A phenylalanine juts from a helix of this target, a phosphopantetheine-binding protein from Streptosporangiaceae, and the starting antibody Fv gathers loops from both chains around it. Every structure and effect on binding here comes from computation, with no experiment behind it.

The target: MGDGVREGVIALLRESLQIEPGDDGSQDLSERGITSFQSVVLLMALEERFGITVPDDVLMLENFLTVDRIVTLVESLRDAPGLESPRAHG

The starting Fv: VH: EVKLEESGGGLVQPGGSMKLSCVASGIRLRRYPMSWVRQSPEKGLEWVAEIQPLLLGSATHYAASVKGRFTISRDDSKSSVYLQMNNLRPEDTGIYYCTTFIVYRGLKIYWGQGTSLTVSS VL: DIVLTQSPASLAVSLGQRATISCRASESLKDDYLSSINWFQQRPGQPPKLLIYATSKLASGVPARFSGSGSGTDFSLNIHPMEEDDTAMYFCQQISDVPITFGGGTKLEIK

Computed backbone of the complex, before any changes:
């Protein structure tokens, strides 16, 4: 159910960051005022809500620019637990 | 427990250069913003520079008063953040703190002890 | 840039009384969850210490006699009752917009 992750991401942006994302999920979140502080909160909330650990080598701007890209990242990490073990090397 | 320790301050003449270092422990340096904040009696606390977390592309930002003269950088292998300061002016005199924060059961903001910079002829 | 104007610059308060420090922002600070106004205490020779974050939330280990309130452009820090250890400089900070900015500080003393 891909809508479960997307709705979870949107709810998290609203609840944890007070950000109202657009309906299409493709809008640039950096232009909506996400700050360094909000990015730390976002990462923590994503990992907690979805039971994932985001590896450092995928902590890159393009994976977090839009709701759709965040959803893609979360789904990739949930659907293949252990596939993203690049954190084993830092 | 997060600890930040600055070094590299001292006395320098106007027009000179200085590089400050901040060694961080207890924190995954790339996941959090790192900032320099300076303090003087005349201006109080003044944000100087920030390097954003990896998630936001490690972008750097500077106060207008230092832009073009100061450069913030991060070296993850040494758990360190640096502030390269060029063309120093007397108004750059102050105590320089490196700072960061974490969000764990609320907000926690960490400051080093500060390193003193005096720009005087 | 968002300018934070603190008042008063200096304040003397008798033990046990209320101290109130104001911080006014040059523009409204909307969406003040976790990213609005922070308050710091700084004792001589020490770095600042976080007292209040997100306008009104106590930082870990801060006694309940400290409180914060406000919205929009007008924010305040209250200390009640005033204790001897509260003699310090106090600063507000906004982290809602870049650049991060601080108030000019308020010196608080026992009188």
């Amino acid at each position: 159910m891909g809508d479960g992750v997307r709705e979870g991401v949107i709810a998290l942006l609203r609840e944890s960051l007070q950000i109202e994302p657009g309906d299409d999920g493709s809008q640039d979140l950096s232009e909506r005022g996400i700050t360094s502080f909000q990015s730390v909160v976002l990462l923590m909330a994503l990992e907690e809500r979805f039971g994932i650990t985001v590896p450092d080598d995928v902590l890159m701007l393009e994976n977090f620019l839009t709701v759709d890209r965040i959803v893609t990242l979360v789904e990739s990490l949930r659907d293949a637990p252990g596939l993203e073990s690049p954190r084993a090397h830092g | 427990e997060v600890k930040l320790e600055e070094s590299g301050g001292g006395l320098v003449q106007p027009g000179g250069s200085m590089k400050l270092s901040c060694v961080a422990s207890g924190i995954r340096l790339r996941r959090y913003p790192m900032s320099w904040v300076r303090q003087s009696p005349e201006k109080g606390l003044e944000w100087v520079a920030e390097i954003q977390p990896l998630l936001l592309g490690s972008a750097t930002h500077y106060a207008a008063s230092v832009k073009g003269r100061f450069t913030i950088s991060r070296d993850d292998s040494k758990s360190s953040v640096y502030l390269q300061m060029n063309n120093l002016r007397p108004e750059d005199t102050g105590i320089y703190y490196c700072t960061t924060f974490i969000v764990y059961r609320g907000l926690k903001i960490y400051w080093g002890q500060g390193t003193s910079l005096t720009v005087s002829s | 840039d968002i300018v934070l104007t603190q008042s008063p610059a200096s304040l003397a308060v008798s033990l046990g009384q209320r101290a109130t420090i104001s911080c006014r922002a040059s523009e409204s600070l909307k969406d003040d969850y976790l990213s609005s106004i922070n308050w710091f205490q700084q004792r001589p020779g020490q770095p600042p210490k976080l007292l209040i974050y997100a306008t009104s939330k106590l930082a870990s280990g801060v006694p309940a006699r400290f409180s914060g309130s406000g919205s929009g452009t007008d924010f305040s820090l209250n200390i009640h009752p005033m204790e001897e250890d509260d003699t310090a400089m106090y600063f507000c900070q906004q982290i809602s917009d870049v650049p991060i900015t601080f108030g000019g500080g308020t010196k608080l003393e026992i009188k």

That phenylalanine is F37. Antibody residues are marked HC (heavy chain) or LC (light chain) and numbered sequentially along each; unmarked residues are the target's. Each trial mutates the incumbent, the best design so far.

HC R28 forms a salt bridge with D56, while HC R31 pairs with E47 and D56 and contacts V54 and L59. Would HC R28K with HC R31A help or hurt? Hurt, badly, the prediction says. No reliable pose emerges, plausibly because alanine cannot replace arginine's bonds to this acidic patch, though the lysine may contribute.

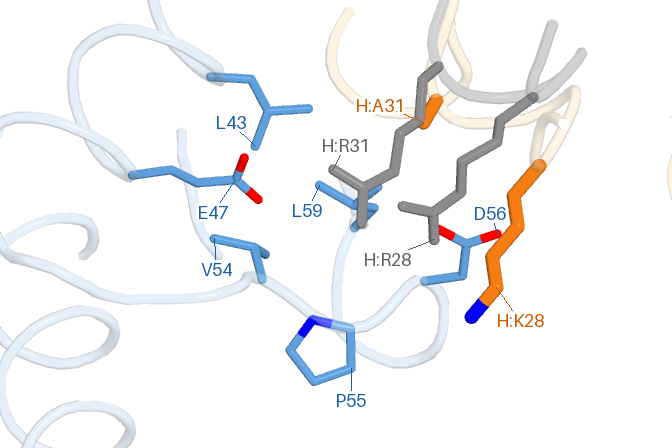
HC R31A and HC R28K near E47, V54 and D56, with old side chains gray, new ones orange and target residues blue. Each close-up shows one of several predicted models, with close polar atoms joined by dashes; some don't hold up in repeat predictions, and the text doesn't count them.

HC L54 rests on L59, and LC S35 on F37. Which way does affinity move with HC L54W and LC S35I? Sharply downward, as modelled. The complex cannot be placed with confidence. Tryptophan may be too bulky beside L59, but neither mutation is tested alone.

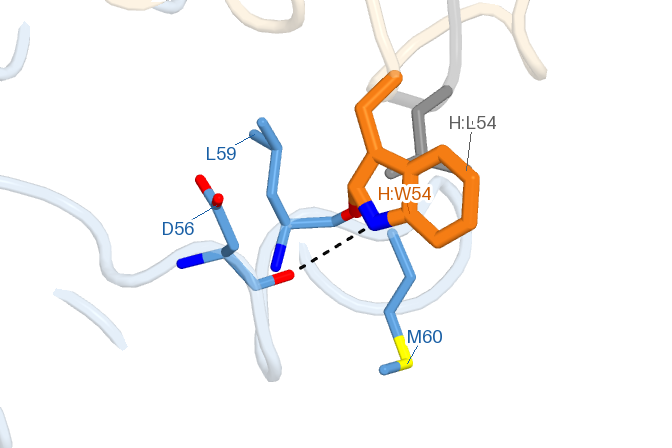
HC L54W beside D56, L59 and M60.

HC R30 grazes D56, and HC Q52 hydrogen-bonds to S36. Are HC R30S and HC Q52R deleterious? No, they are predicted to be advantageous, and both join the incumbent. The serine hydrogen-bonds to D56 and the arginine keeps the bond to S36, while LC S35 slips off F37. These contacts don't settle which mutation helps.

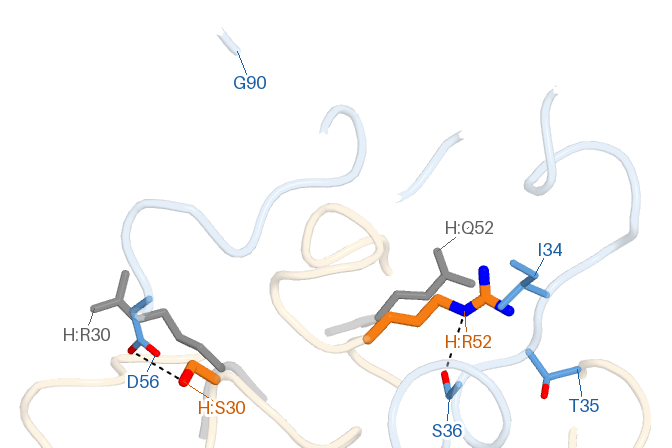
HC R30S and HC Q52R with T35, S36 and D56.

HC S30 now bonds to D56, and HC L56 leans on S39. Would HC S30H with HC L56Q bind any differently? Yes, far more weakly, by the computation. Yet histidine keeps the D56 bond, and glutamine hydrogen-bonds to S39 and the backbone from I34 to S36. The contacts don't explain the loss; perhaps burying polar groups costs more than their bonds repay.

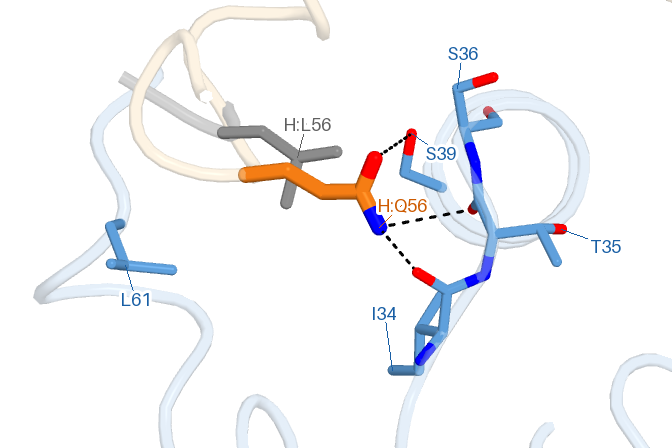
HC L56Q among I34, T35, S36 and S39.

HC P53 brushes S36 and S39, and HC F101 lies against F37 and V40. Should we worry about HC P53R with HC F101D? Yes, binding is predicted to worsen greatly, with no dependable pose. Aspartate is a poor partner for a greasy surface, and arginine may crowd the helix.

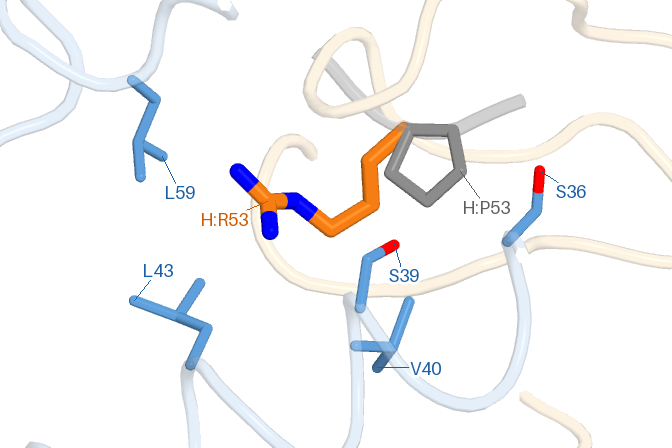
HC P53R near S36, S39, V40 and L43.

Would HC S30A and LC Y33F, at residues that bond to D56 and touch F37 respectively, help or hurt? Neither, really, in the model, so the incumbent stays. Alanine gives up the bond and just reaches L59, while phenylalanine still meets F37. Neither hydroxyl seems essential here.

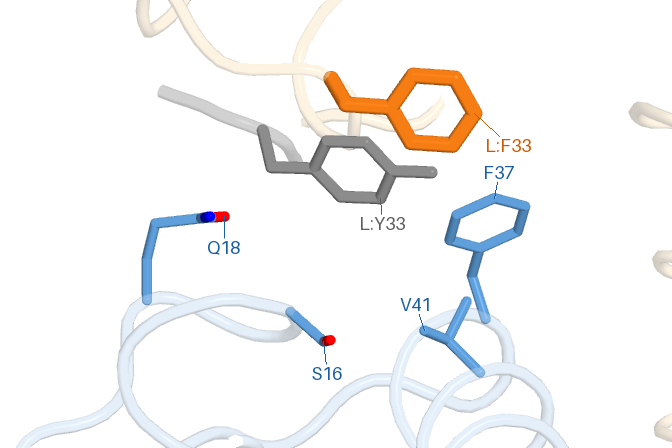
LC Y33F with S16, Q18, F37 and V41.

HC L56 still touches S39, and HC F101 covers F37 and V40. Where does affinity go with HC L56S and HC F101E? Predicted affinity falls steeply, and the pose is uncertain. Both mutations trade hydrophobic bulk for polarity, which probably strips cover from the helix.

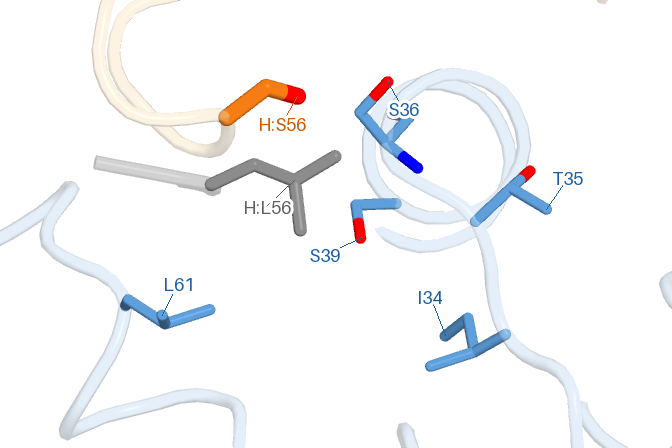
HC L56S near I34, S36 and S39.

HC R52 hydrogen-bonds to S36, and LC L34 sits against F37. Is HC R52I with LC L34I deleterious? Yes, severely so in the prediction, which finds no convincing pose. Isoleucine cannot make the side-chain bond to S36, and its branching may fit F37 poorly; either could be responsible.

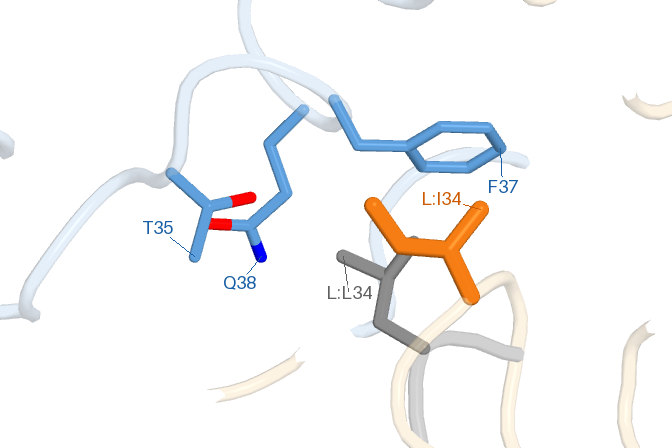
LC L34I, laid onto the earlier design's pose, beside T35, F37 and Q38.

HC L55 touches F64 and makes a backbone-to-backbone hydrogen bond with L61. Would HC L55D change binding? Yes, it is expected to be much weaker, and no trustworthy pose remains. This lone mutation likely forces a charge into a hydrophobic patch, with the acidic D56 nearby.

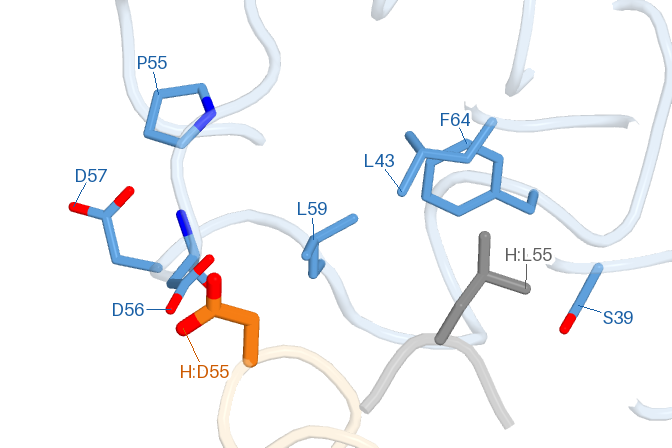
HC L55D, laid onto the earlier design's pose, near L43, D56, L59 and F64.

HC P53 only skims S36 and S39. Might HC P53N wreck binding? No, it is predicted to enhance it, and it is carried forward. Asparagine hydrogen-bonds to S39, and HC L55 now reaches L43. A small polar side chain seems to suit this serine, and losing proline may let the loop settle.

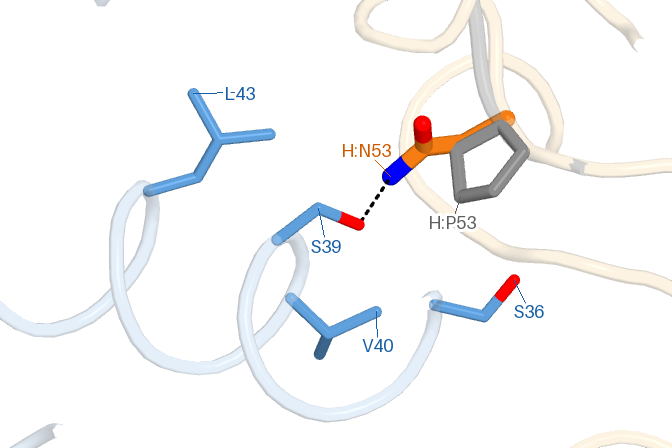
HC P53N facing S36, S39, V40 and L43.

HC G57, HC I102, LC D32 and LC S35 make no steady contact with the target. Would HC G57N, HC I102T, LC D32Y and LC S35L together help or hurt? Help, as computed, and all four enter the incumbent. LC Y32 lies against Q18 and LC L35 against F37, while HC V103 picks up V40 and LC Y33 picks up V41. The new HC side chains stay clear of the target, so added LC packing is a likely reason, though no mutation is isolated.

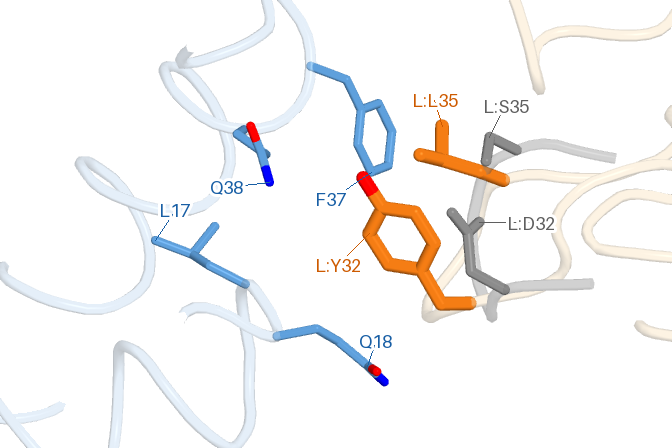
LC D32Y and LC S35L with L17, Q18, F37 and Q38.

HC L55 now nestles among L43, L59 and F64, still bonded to L61. Which way does HC L55I move affinity? Downward, the model says. Isoleucine keeps those hydrophobic neighbors and adds S39, but the L61 bond disappears and HC L54 leaves D56. Branching next to the backbone probably shifts the loop, so shape appears to matter as well as greasiness.

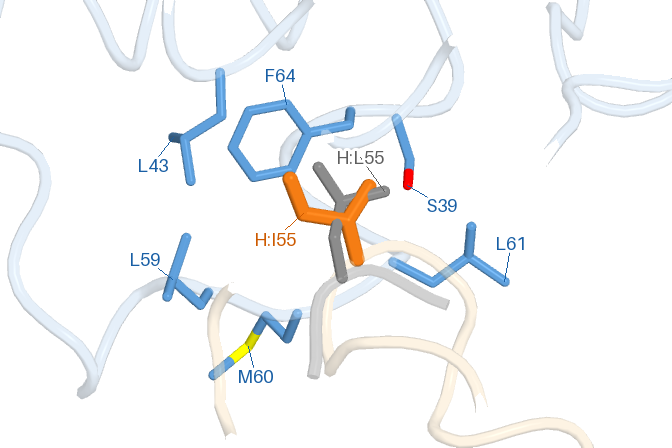
HC L55I among L43, L59, L61 and F64.

HC P33 touches S36 and V40, HC L56 touches I34 and S39, HC F101 covers F37 and V40, and HC Y104 meets M44 and E48. Is combining HC P33A, HC L56M, HC F101I and HC Y104L deleterious? Yes, the predicted loss is large. Alanine hardly reaches its partners, and the others drop I34, V40 and E48 respectively. HC L55 and HC V103 lose packing too. Thinner coverage seems to outweigh new contacts with D56, L17 and Q18.

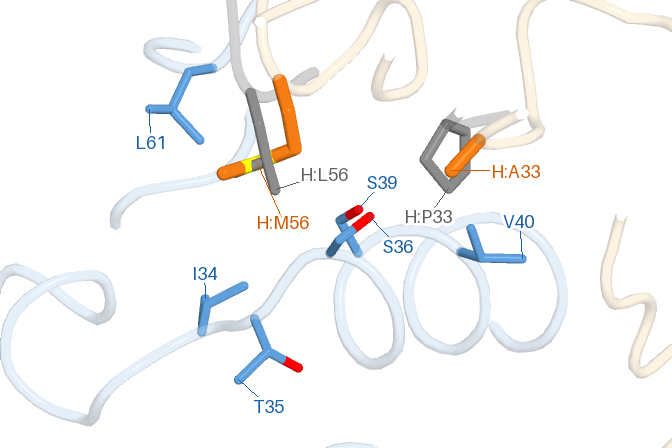
HC L56M and HC P33A near I34, S36, S39 and V40.

HC V103 sits among F37, V40, V41 and M44. Would HC V103R bind any differently? Yes, more weakly in the model. Arginine keeps the other neighbors but loses V40, as does HC P33, and LC Y33 trades V41 for Q18. A long, charged side chain probably disturbs this hydrophobic cluster.

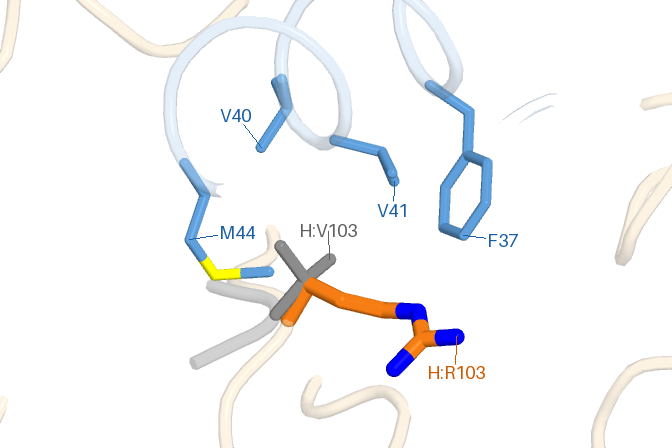
HC V103R against F37, V40, V41 and M44.

HC P33, HC L55 and HC L56 cover the patch from I34 to F64, and LC Y33 touches S16 and V41. Are HC P33S, HC L55H, HC L56I and LC Y33G cause for worry? Yes, predicted binding is far worse, without a credible pose. Much nonpolar packing is presumably lost at once, and the blame cannot be divided.

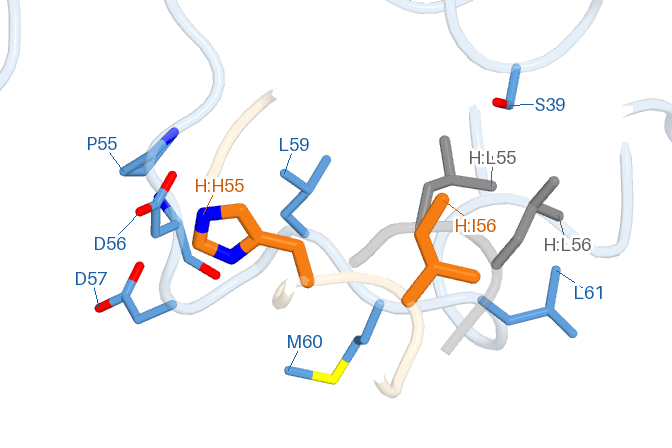
HC L55H and HC L56I, laid onto the earlier design's pose, near S39, L59 and L61.

HC R28 now grazes V54 and D56, HC L56 meets I34 and S39, and HC V103 and HC Y104 span the helix from F37 to E48. Would HC R28K, HC L56R, HC V103R and HC Y104G help or hurt? Hurt greatly, by prediction, leaving the pose unresolved. HC V103R was unfavorable alone, and a further charge and a missing ring probably compound the loss.

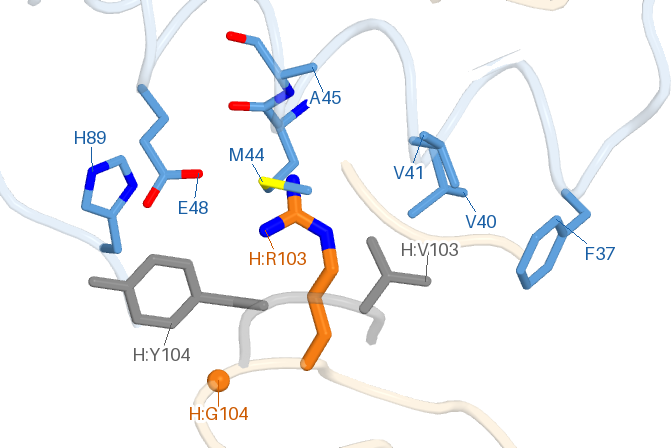
HC V103R and HC Y104G, laid onto the earlier design's pose, near F37, V41, M44 and E48.

The best design carries HC R30S, HC Q52R, HC P53N, HC G57N, HC I102T, LC D32Y and LC S35L. It is predicted to bind far better than the start, with moderate confidence in its interface.

Its sequence: VH: EVKLEESGGGLVQPGGSMKLSCVASGIRLSRYPMSWVRQSPEKGLEWVAEIRNLLLNSATHYAASVKGRFTISRDDSKSSVYLQMNNLRPEDTGIYYCTTFTVYRGLKIYWGQGTSLTVSS VL: DIVLTQSPASLAVSLGQRATISCRASESLKDYYLLSINWFQQRPGQPPKLLIYATSKLASGVPARFSGSGSGTDFSLNIHPMEEDDTAMYFCQQISDVPITFGGGTKLEIK

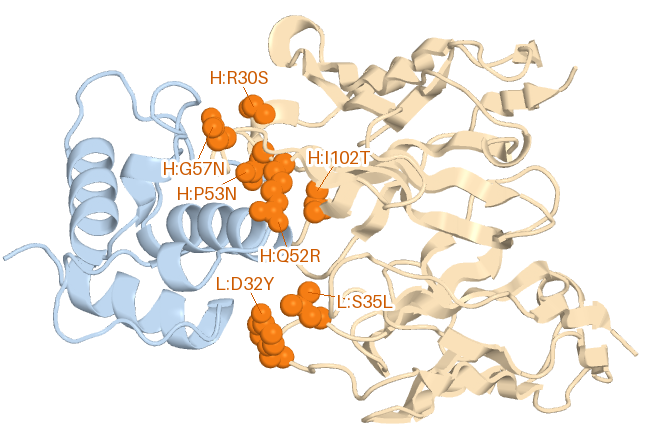
The final complex, target pale blue and binder pale orange, with side chains that differ from the start as orange spheres.

The predictions favor hydrophobic cover over F37, V40, V41 and M44, supplied by HC F101, HC V103, HC Y104, LC L34 and LC L35, with LC Y32 and LC Y33 extending toward Q18 and S16. They also favor leucine at HC 55, fitting L43, L59 and F64 while its backbone bonds to L61, flanked by HC L54 and HC L56.

Polar side chains do best opposite polar partners: HC N53 at S39, HC E50 and HC R52 at S36, and HC R31 at E47 and the V54 backbone. The clearest things to avoid are charge at HC 55 or HC 103 and early branching at HC 55. Designs with an acid at HC 101 or a polar residue at HC 56 also fare poorly, though always alongside other mutations.